# Side-chain swaps at an antibody interface with a Spiroplasma ArsR family regulator

## The sequences and the site

The target is an ArsR family transcriptional regulator from Spiroplasma: MEKKYIRFAEIFKTLGDPTRLKIINVICDCGCNKCAQNILDNLNISQPTLSYHMKMLEQVGLITSTKDKNSKIYNLNLETIAELKDFTSEIQMEKGILKCNNCNK

The starting binder is an antibody Fv: VH: QVQLVQSGAEVKKPGASVKVSCKGSGYDFTAHYIHWVRQAPGQRLEWIGEINRIFLTTYYNQKFKGRVTLTVDISASTAYMELSSLRSEDTAVYYCAREIIISVSSLAMDVWGQGTLVTVSS VL: DVVMTQSPLSLPVTPGEPASISCRSSQSLVDSHGNNYLNWYLQKPGQSPQLLIYGASNRFSGVPDRFSGSGSGTDFTLKISRVEAEDVGVYYCMQNRFVQETFGQGTKVEIK

A model of the two together, with the target as the first chain:
Amino acid sequence: MEKKYIRFAEIFKTLGDPTRLKIINVICDCGCNKCAQNILDNLNISQPTLSYHMKMLEQVGLITSTKDKNSKIYNLNLETIAELKDFTSEIQMEKGILKCNNCNK
Amino acid sequence: QVQLVQSGAEVKKPGASVKVSCKGSGYDFTAHYIHWVRQAPGQRLEWIGEINRIFLTTYYNQKFKGRVTLTVDISASTAYMELSSLRSEDTAVYYCAREIIISVSSLAMDVWGQGTLVTVSS
Amino acid sequence: DVVMTQSPLSLPVTPGEPASISCRSSQSLVDSHGNNYLNWYLQKPGQSPQLLIYGASNRFSGVPDRFSGSGSGTDFTLKISRVEAEDVGVYYCMQNRFVQETFGQGTKVEIK
């Protein structure tokens, strides 16, 4: 089995949460050093709850973090996001859905 | 600093089991796959398996399936590899290594433990 | 299992001269998007392996510019433009396209 299917399965399990989906959407709008506070303000959640969700997202490579003195700066992992986009696009392609060379009538 | 510190060398008899520990520090230990790799004297590196604590999934080299068990103690930030029914050819240095996810297609073992020599002799 | 074959297995070099190591895989390591699932590791004498190159051609952080990786599919090359004394050790290629991850035999680089 190719490892990418394992990693994508983990990504989809992680994205199977409304709060994490909304976090991903808010990060896309931020891109600044106040990302954590912006997320808290938009989602109305506690800091421990945010910390839990960010760990889940970072663990599968959907986000990255860097330390800025007393806080973390979060960014989308654009390489992973591009790969996810490509993976889902391939699902809709004819070769992925209708490819059967040995089917008889 | 990111470190993986392994348990000390062990001498075992054929038929016994060994459990090697790998303690992570300086990073979120639970955020990464841990790989296990061994090296018999004068031989190539050999992948044993990997474990991810988040999804409780393990993958084993088929050569070792049935004899190897990978586990994690989250509270201790420690991964374990247990190898049973030891044979003389299991004499090797056993390494743990952290997997870094750069992207879905770019995965690598970026930090390695110091290695644990396991000697199986009668 | 994907068989990884390195050449040469032993590579004595004169300091300051280039070195080149070949790695071949029994199955393609490139996906439909051009990503190559091939890493290079160095194991210096008495040390644990360390990552040099990931994705066939990307230098890992802190790896000197004299190391470069190239190739795609089934044929890959690691080059050291000017070998230094600290570069001695065993170089391994490794594939991680498939779950059964496999290493090459290793290439021992030593000063002659």

Numbering is sequential along each chain and follows no antibody scheme. Binder residues carry the prefix VH or VL, and residues without a prefix belong to the target. All structures and binding effects described here are computed, and none is measured.

The site is largely helical and rich in charge. Near the target's N terminus, K3 and R7 form salt bridges with VH E50 and VH E99, while CDR-L3 runs along M1, E2 and K3. CDR-H1 and CDR-H2 face E10 and the stretch from K55 to V60. CDR-H3 reaches F8 and an acidic surface around E79 and E83, which continues to D86 and E90 beside CDR-L1.

Each variant is made from the incumbent, the best design so far, and is compared with it.

## The N-terminal region and its neighbours

The first variant combines VH V104I and VH L107N in CDR-H3. The valine lies against K4, F8 and E83 and has a backbone hydrogen bond to E83, while the leucine rests on R7. The pair is predicted to be harmless but brings no gain, so neither swap is kept. Isoleucine reaches I11 and T80 and loses K4, asparagine finds no stable partner, and VH F55 loses contact with V60. The leucine's contact with R7 may be dispensable, although compensation between the swaps cannot be excluded.

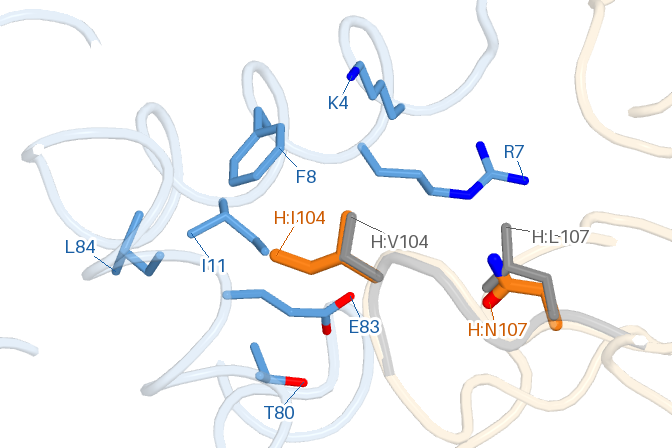
VH V104I and VH L107N near K4, R7, F8, I11, T80 and E83, with old side chains in gray, new ones in orange and target residues in blue. The close-ups each come from a single predicted structure, whose polar contacts are dashed; some don't hold up in repeat predictions, and the text doesn't count them.

VH Y59F removes the hydroxyl from a CDR-H2 tyrosine that leans on I6. The variant ranks about level with the incumbent and is set aside. Phenylalanine still covers I6, suggesting that the ring is enough for this contact. Elsewhere, the hydrogen bond from VH N52 to E10 and the contact of VH F55 with K13 disappear at no evident cost.

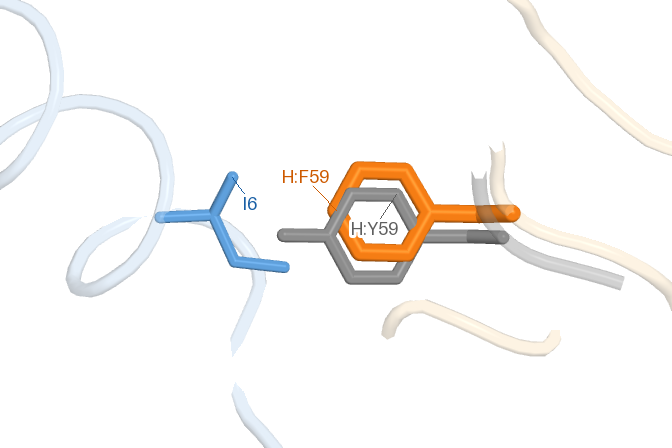
VH Y59F beside target I6.

VH V104I is next made alone, enlarging the valine that touches K4, F8 and E83. No appreciable change in binding is predicted, and valine stays. Isoleucine preserves those contacts and adds I11 and T80, while VH Y33 loses its hydrogen bond to R7 and VH F55 loses V60. The site apparently has room for another carbon without rewarding it.

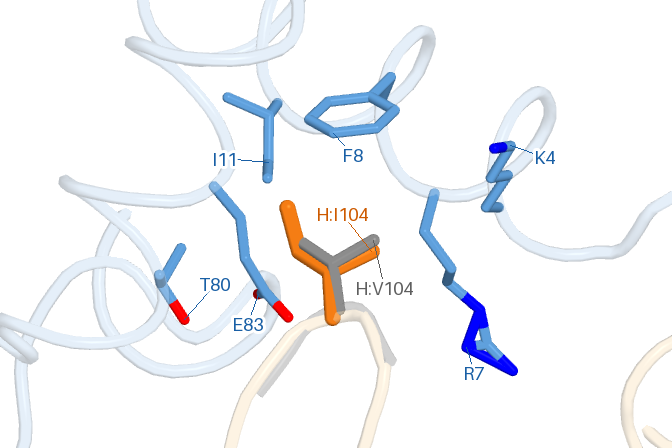
VH V104I among target K4, R7, F8, I11, T80 and E83.

Another variant pairs VH F55N with VL R97Y. The CDR-H2 phenylalanine touches E10, K13 and V60, and the CDR-L3 arginine has a salt bridge with E2 and a main-chain hydrogen bond with K3. Together the swaps are predicted to be neutral, and the incumbent stands. Asparagine makes no lasting contact, while tyrosine keeps the main-chain bond and lies against E2 without the charge pair. VH L107 gains contact with K3, but the links from VH A31 to Q59 and VH E99 to K3 lapse, as does the VH Y33 hydrogen bond to R7. The contacts do not explain why these losses are tolerated.

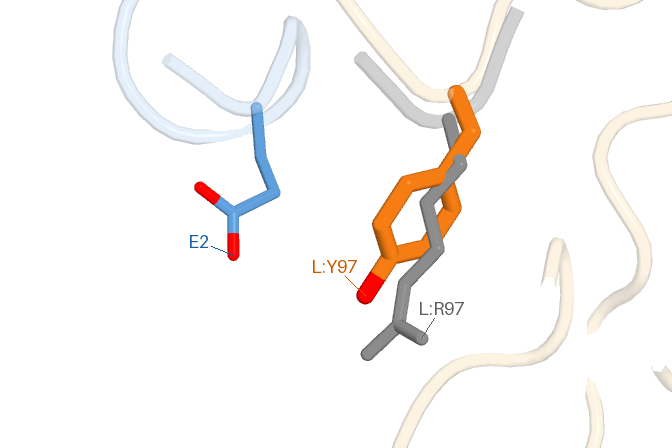
VL R97Y beside target E2.

VH Y33R replaces a CDR-H1 tyrosine that lies against R7 and E10 and hydrogen-bonds to both. This variant is expected to bind about as well as the incumbent and is not adopted. Arginine forms a salt bridge with E10 but brings its positive charge close to R7, so attraction and repulsion plausibly cancel. The VH A31 contact with Q59 and the VH E99 bridge to K3 are again lost.

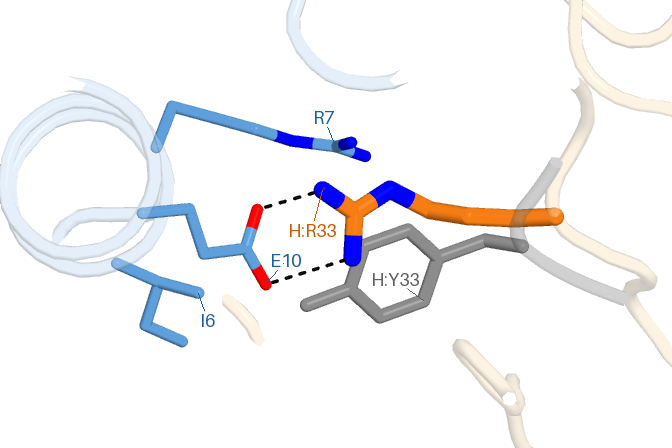
VH Y33R with target I6, R7 and E10.

## Charged patches at K55, E79, E90 and E10

VH T30E in CDR-H1 and VH S106K in CDR-H3 are made together. The threonine only grazes Q59, and the serine has no consistent target contact. The variant ranks better and becomes the incumbent, carrying both swaps forward. Glutamate forms a salt bridge with K55, and lysine lies along E79 and pairs with its charge, although VH A31 loses its hold on Q59 and VH N52 its bond to E10. The likely benefit is that little-used positions now complement nearby target charges. Neither swap is tested alone, so the credit cannot be divided.

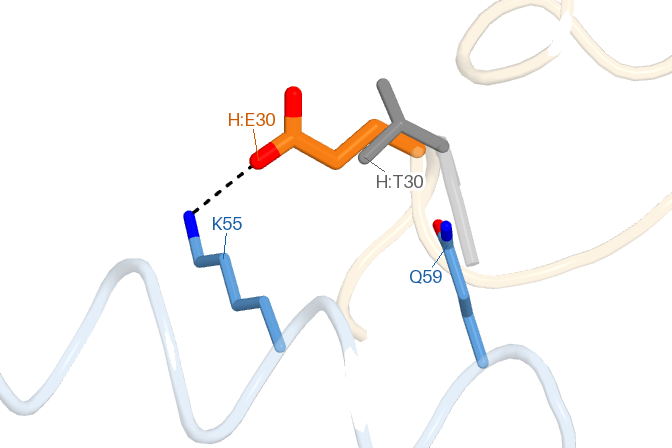
VH T30E with target K55 and Q59.

VL H33N alters a CDR-L1 histidine that touches D86 and E90 and hydrogen-bonds to E90. The prediction is neither a gain nor a loss, so histidine remains. Asparagine keeps the D86 contact and the hydrogen bond but no longer lies against E90. A smaller polar side chain seems sufficient here.

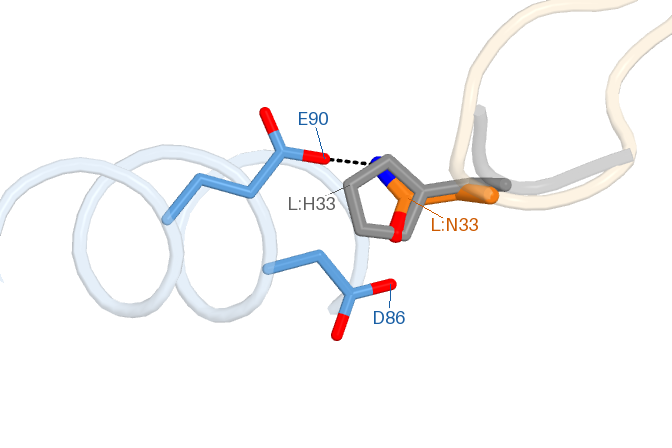
VL H33N beside target D86 and E90.

VH Y33N shortens the tyrosine that contacts and hydrogen-bonds to the R7 and E10 patch. The swap is predicted to be harmless, with no advantage that would displace the incumbent. Asparagine makes only glancing contact with R7, while VH N52 regains its hydrogen bond to E10, which may partly compensate. Taken with the arginine variant, this suggests that the aromatic ring is not essential.

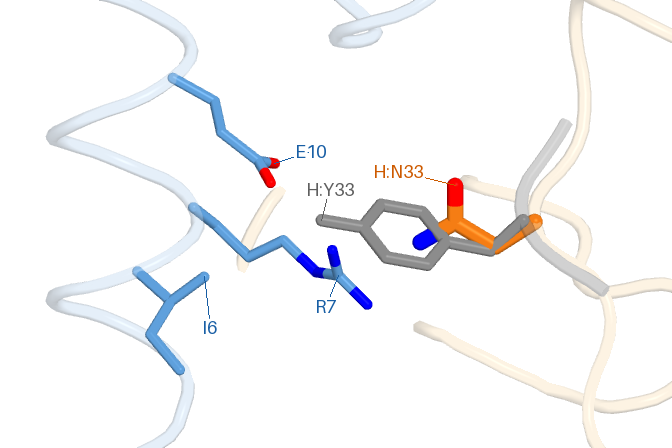
VH Y33N with target I6, R7 and E10.

## The helix around Q59

VH R53P puts proline in place of a CDR-H2 arginine that has no steady partner on the target. The swap is predicted to stabilize the complex and joins the incumbent. Proline itself only brushes Q59, but VH E30 gains a backbone hydrogen bond to Q59, and VH N52 now bonds to both E10 and Q59. The VH F55 contact with V60 and the VH E99 bridge to K3 are lost. The effect is probably indirect: proline restricts the backbone and may hold the loop in a shape that positions its neighbours well. Removing a positive charge could also contribute.

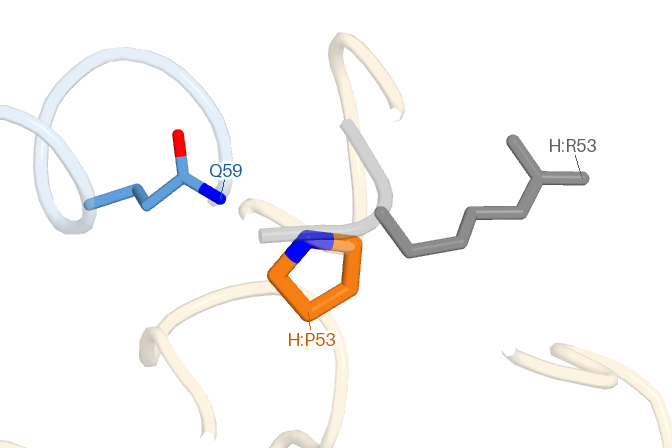
VH R53P near target Q59.

The next variant combines VH N52Y and VH I101T. The asparagine hydrogen-bonds to E10 and Q59, and the CDR-H3 isoleucine sits against V60 and G61. The result is expected to be a weaker binder, and both swaps are dropped. Tyrosine touches I6 and E10 without reproducing the hydrogen bonds, and threonine merely skims R7, Q59, V60, G61 and N77. VH E30 also loses its bond to Q59, and VH Y33 disengages from E10. Either a disturbed polar network or thinner hydrophobic packing could account for the predicted loss, and this variant does not separate them.

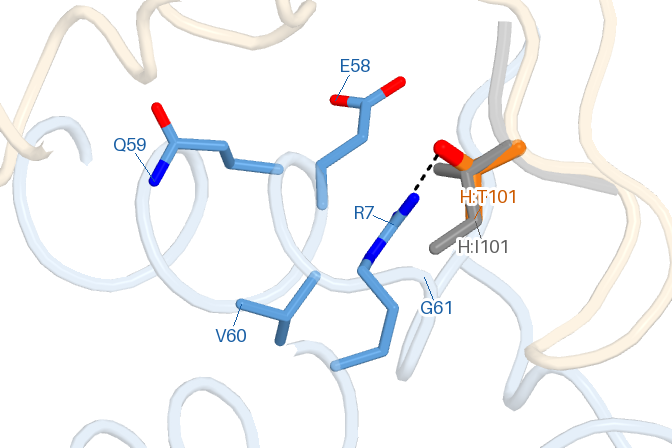
VH I101T among target R7, E58, Q59, V60 and G61.

VH I54L moves the branch point of a CDR-H2 side chain that rests on M56 and Q59. The ranking is essentially unchanged, and isoleucine is retained. Leucine touches the same residues, so this surface appears to accept either shape.

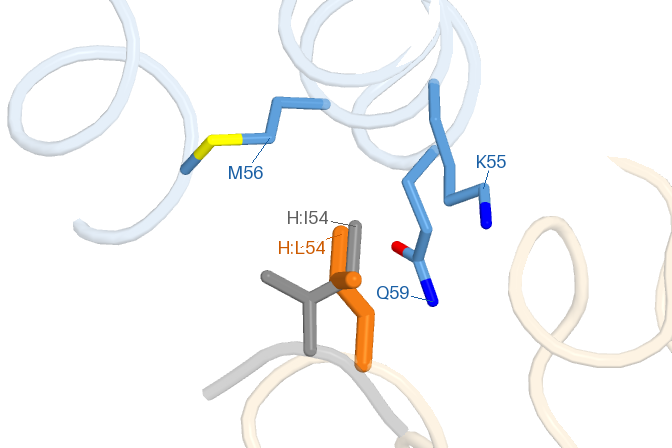
VH I54L with target K55, M56 and Q59.

VH A31V enlarges a CDR-H1 alanine that, in the incumbent, is only in marginal contact with K55, E58 and Q59. The outcome is a predicted gain, and valine is carried forward. It settles against K55 and E58, while VH Y33 gains a hydrogen bond to R7. The added methyl groups probably fill space beside the aliphatic stems of the target's lysine and glutamate, which offer nonpolar surface despite their charged tips.

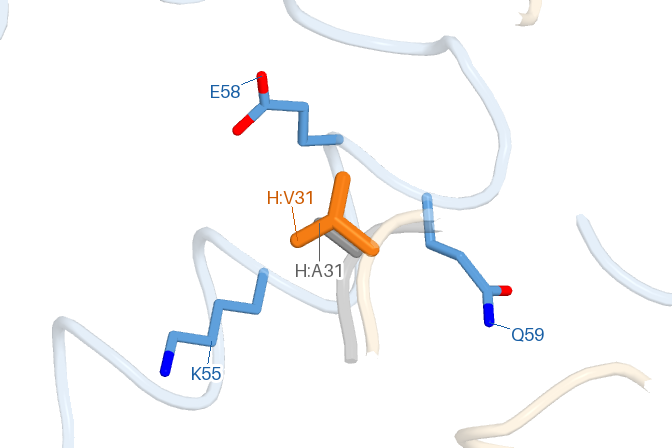
VH A31V with target K55, E58 and Q59.

## Contacts at I6, E90 and K3

VH Y59W places a larger ring where tyrosine meets I6. Predicted binding is about the same, and the incumbent holds. Tryptophan also lies on I6 and acquires no other steady partner. With tyrosine, phenylalanine and tryptophan all comparable, any of these rings seems to provide enough surface.

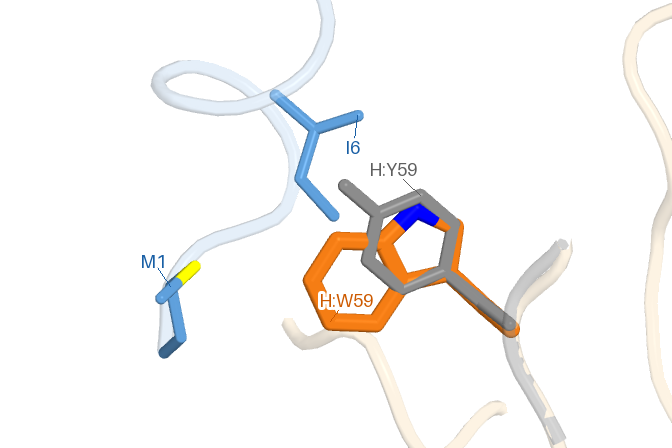
VH Y59W near target M1 and I6.

VL H33K introduces a full positive charge where histidine touches D86 and hydrogen-bonds to E90. The variant ranks alongside the incumbent and is not taken up. Lysine contacts both acids and forms a salt bridge with E90, and VH V104 gains packing against E83. The cost of desolvating the charges and ordering a flexible side chain may offset the bridge. Histidine, asparagine and lysine all offer E90 a polar partner, with no clear predicted preference among them.

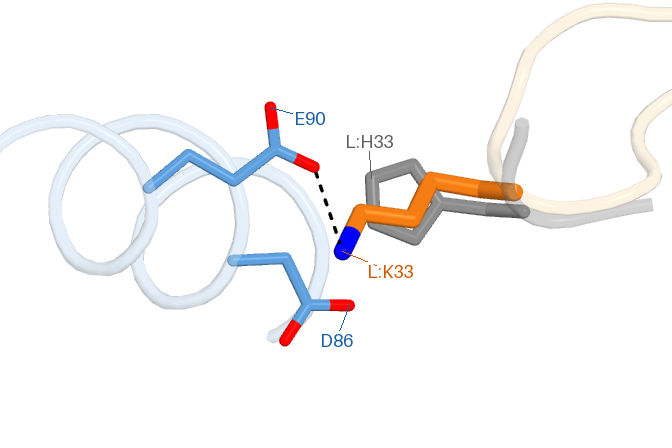
VL H33K beside target D86 and E90.

VL E101D shortens a CDR-L3 glutamate that lies along K3 and forms a salt bridge with it. The swap is predicted to be harmless but no improvement, so glutamate stays. Aspartate keeps the bridge and gives up the packing, which suggests that the extra methylene contributes little.

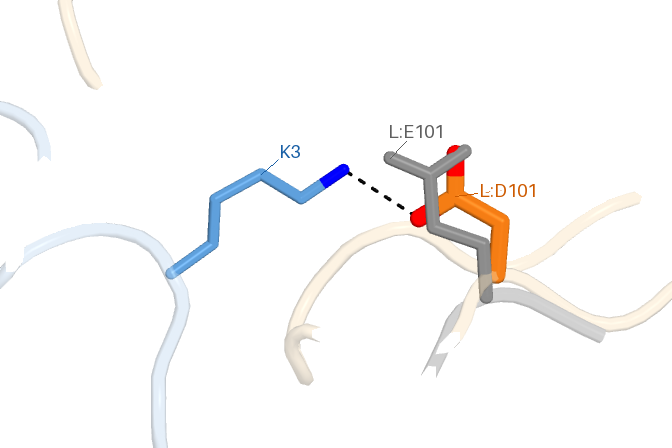
VL E101D beside target K3.

## The surface between F8 and E83

VH V104D substitutes an acid for the valine that, in this incumbent, touches K4 and F8 and has a backbone hydrogen bond to E83. It is predicted to destabilize the complex and is discarded. Aspartate contacts F8 and E83 and adds a backbone hydrogen bond to T80, but its carboxylate sits close to that of E83. Packing of VH Y33 against E10 and of VH L107 against K3 is also lost. Charge repulsion, along with the cost of placing a charge against F8, probably outweighs the added bond.

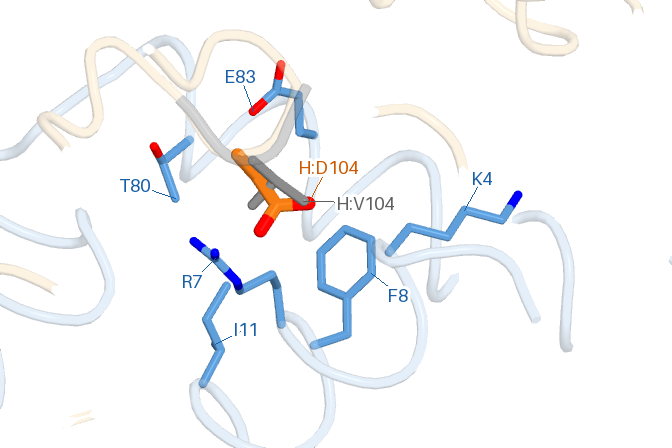
VH V104D among target K4, R7, F8, I11, T80 and E83.

VH V104L puts a longer hydrophobic side chain where the same valine meets K4 and F8. This variant ranks neither better nor worse, leaving valine in place. Leucine touches F8, I11 and T80 and keeps the backbone bond to E83, but loses K4. Packing also lapses between VH D28 and K55, VH Y33 and E10, and VH L107 and R7. Across the residues tried here, nonpolar character appears to matter more than exact size.

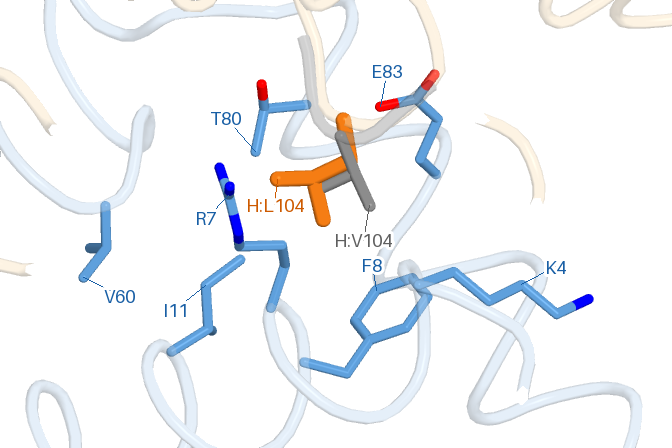
VH V104L among target K4, F8, I11, V60, T80 and E83.

## The whole interface

The best design carries VH T30E, VH A31V, VH R53P and VH S106K, with VL unchanged: VH: QVQLVQSGAEVKKPGASVKVSCKGSGYDFEVHYIHWVRQAPGQRLEWIGEINPIFLTTYYNQKFKGRVTLTVDISASTAYMELSSLRSEDTAVYYCAREIIISVSKLAMDVWGQGTLVTVSS VL: DVVMTQSPLSLPVTPGEPASISCRSSQSLVDSHGNNYLNWYLQKPGQSPQLLIYGASNRFSGVPDRFSGSGSGTDFTLKISRVEAEDVGVYYCMQNRFVQETFGQGTKVEIK

It ranks far better than the starting design, and its interface is predicted with confidence.

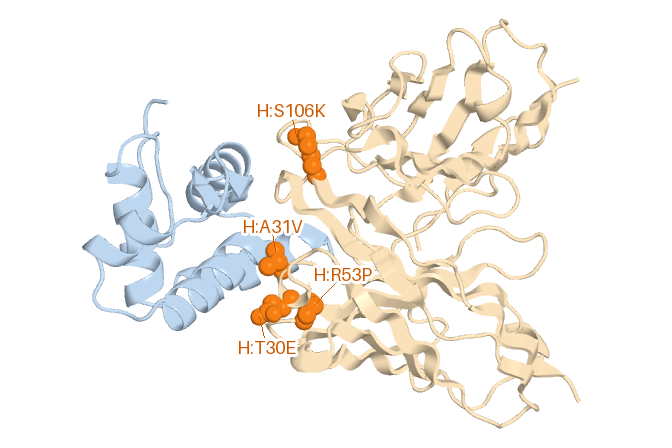
The final complex, with the target in pale blue, the binder in pale orange and side chains that differ from the start as orange spheres.

In the modelled interface, acids at VH 50, VH 99 and VL 101 meet the basic K3 and R7 patch. Backbone hydrogen bonds tie CDR-L3 to M1 and K3, and CDR-H3 to N77 and E83, while VH S103 and VH S105 also bond to E83. Most of these contacts are not directly tested, so their importance is inferred from the structure.

Around them, the predictions favor an acid at VH 30 facing K55 together with a base at VH 106 facing E79. They also favor valine over alanine at VH 31, against K55 and E58, and proline over arginine at VH 53, near Q59. They support keeping the hydrogen-bonding asparagine at VH 52, the hydrophobic isoleucine at VH 101 and an aliphatic side chain at VH 104 against F8. There is latitude among aromatic rings at VH 59, leucine or isoleucine at VH 54, hydrogen-bond donors at VH 33 and VL 33, and either acid at VL 101.

The predictions disfavor a negative charge at VH 104 beside E83, and the combination of a bulky ring at VH 52 with a small polar residue at VH 101. Extra bulk or a new salt bridge at an already engaged position brings no predicted benefit in this series. The favored variants instead change positions that had little or no contact with the target.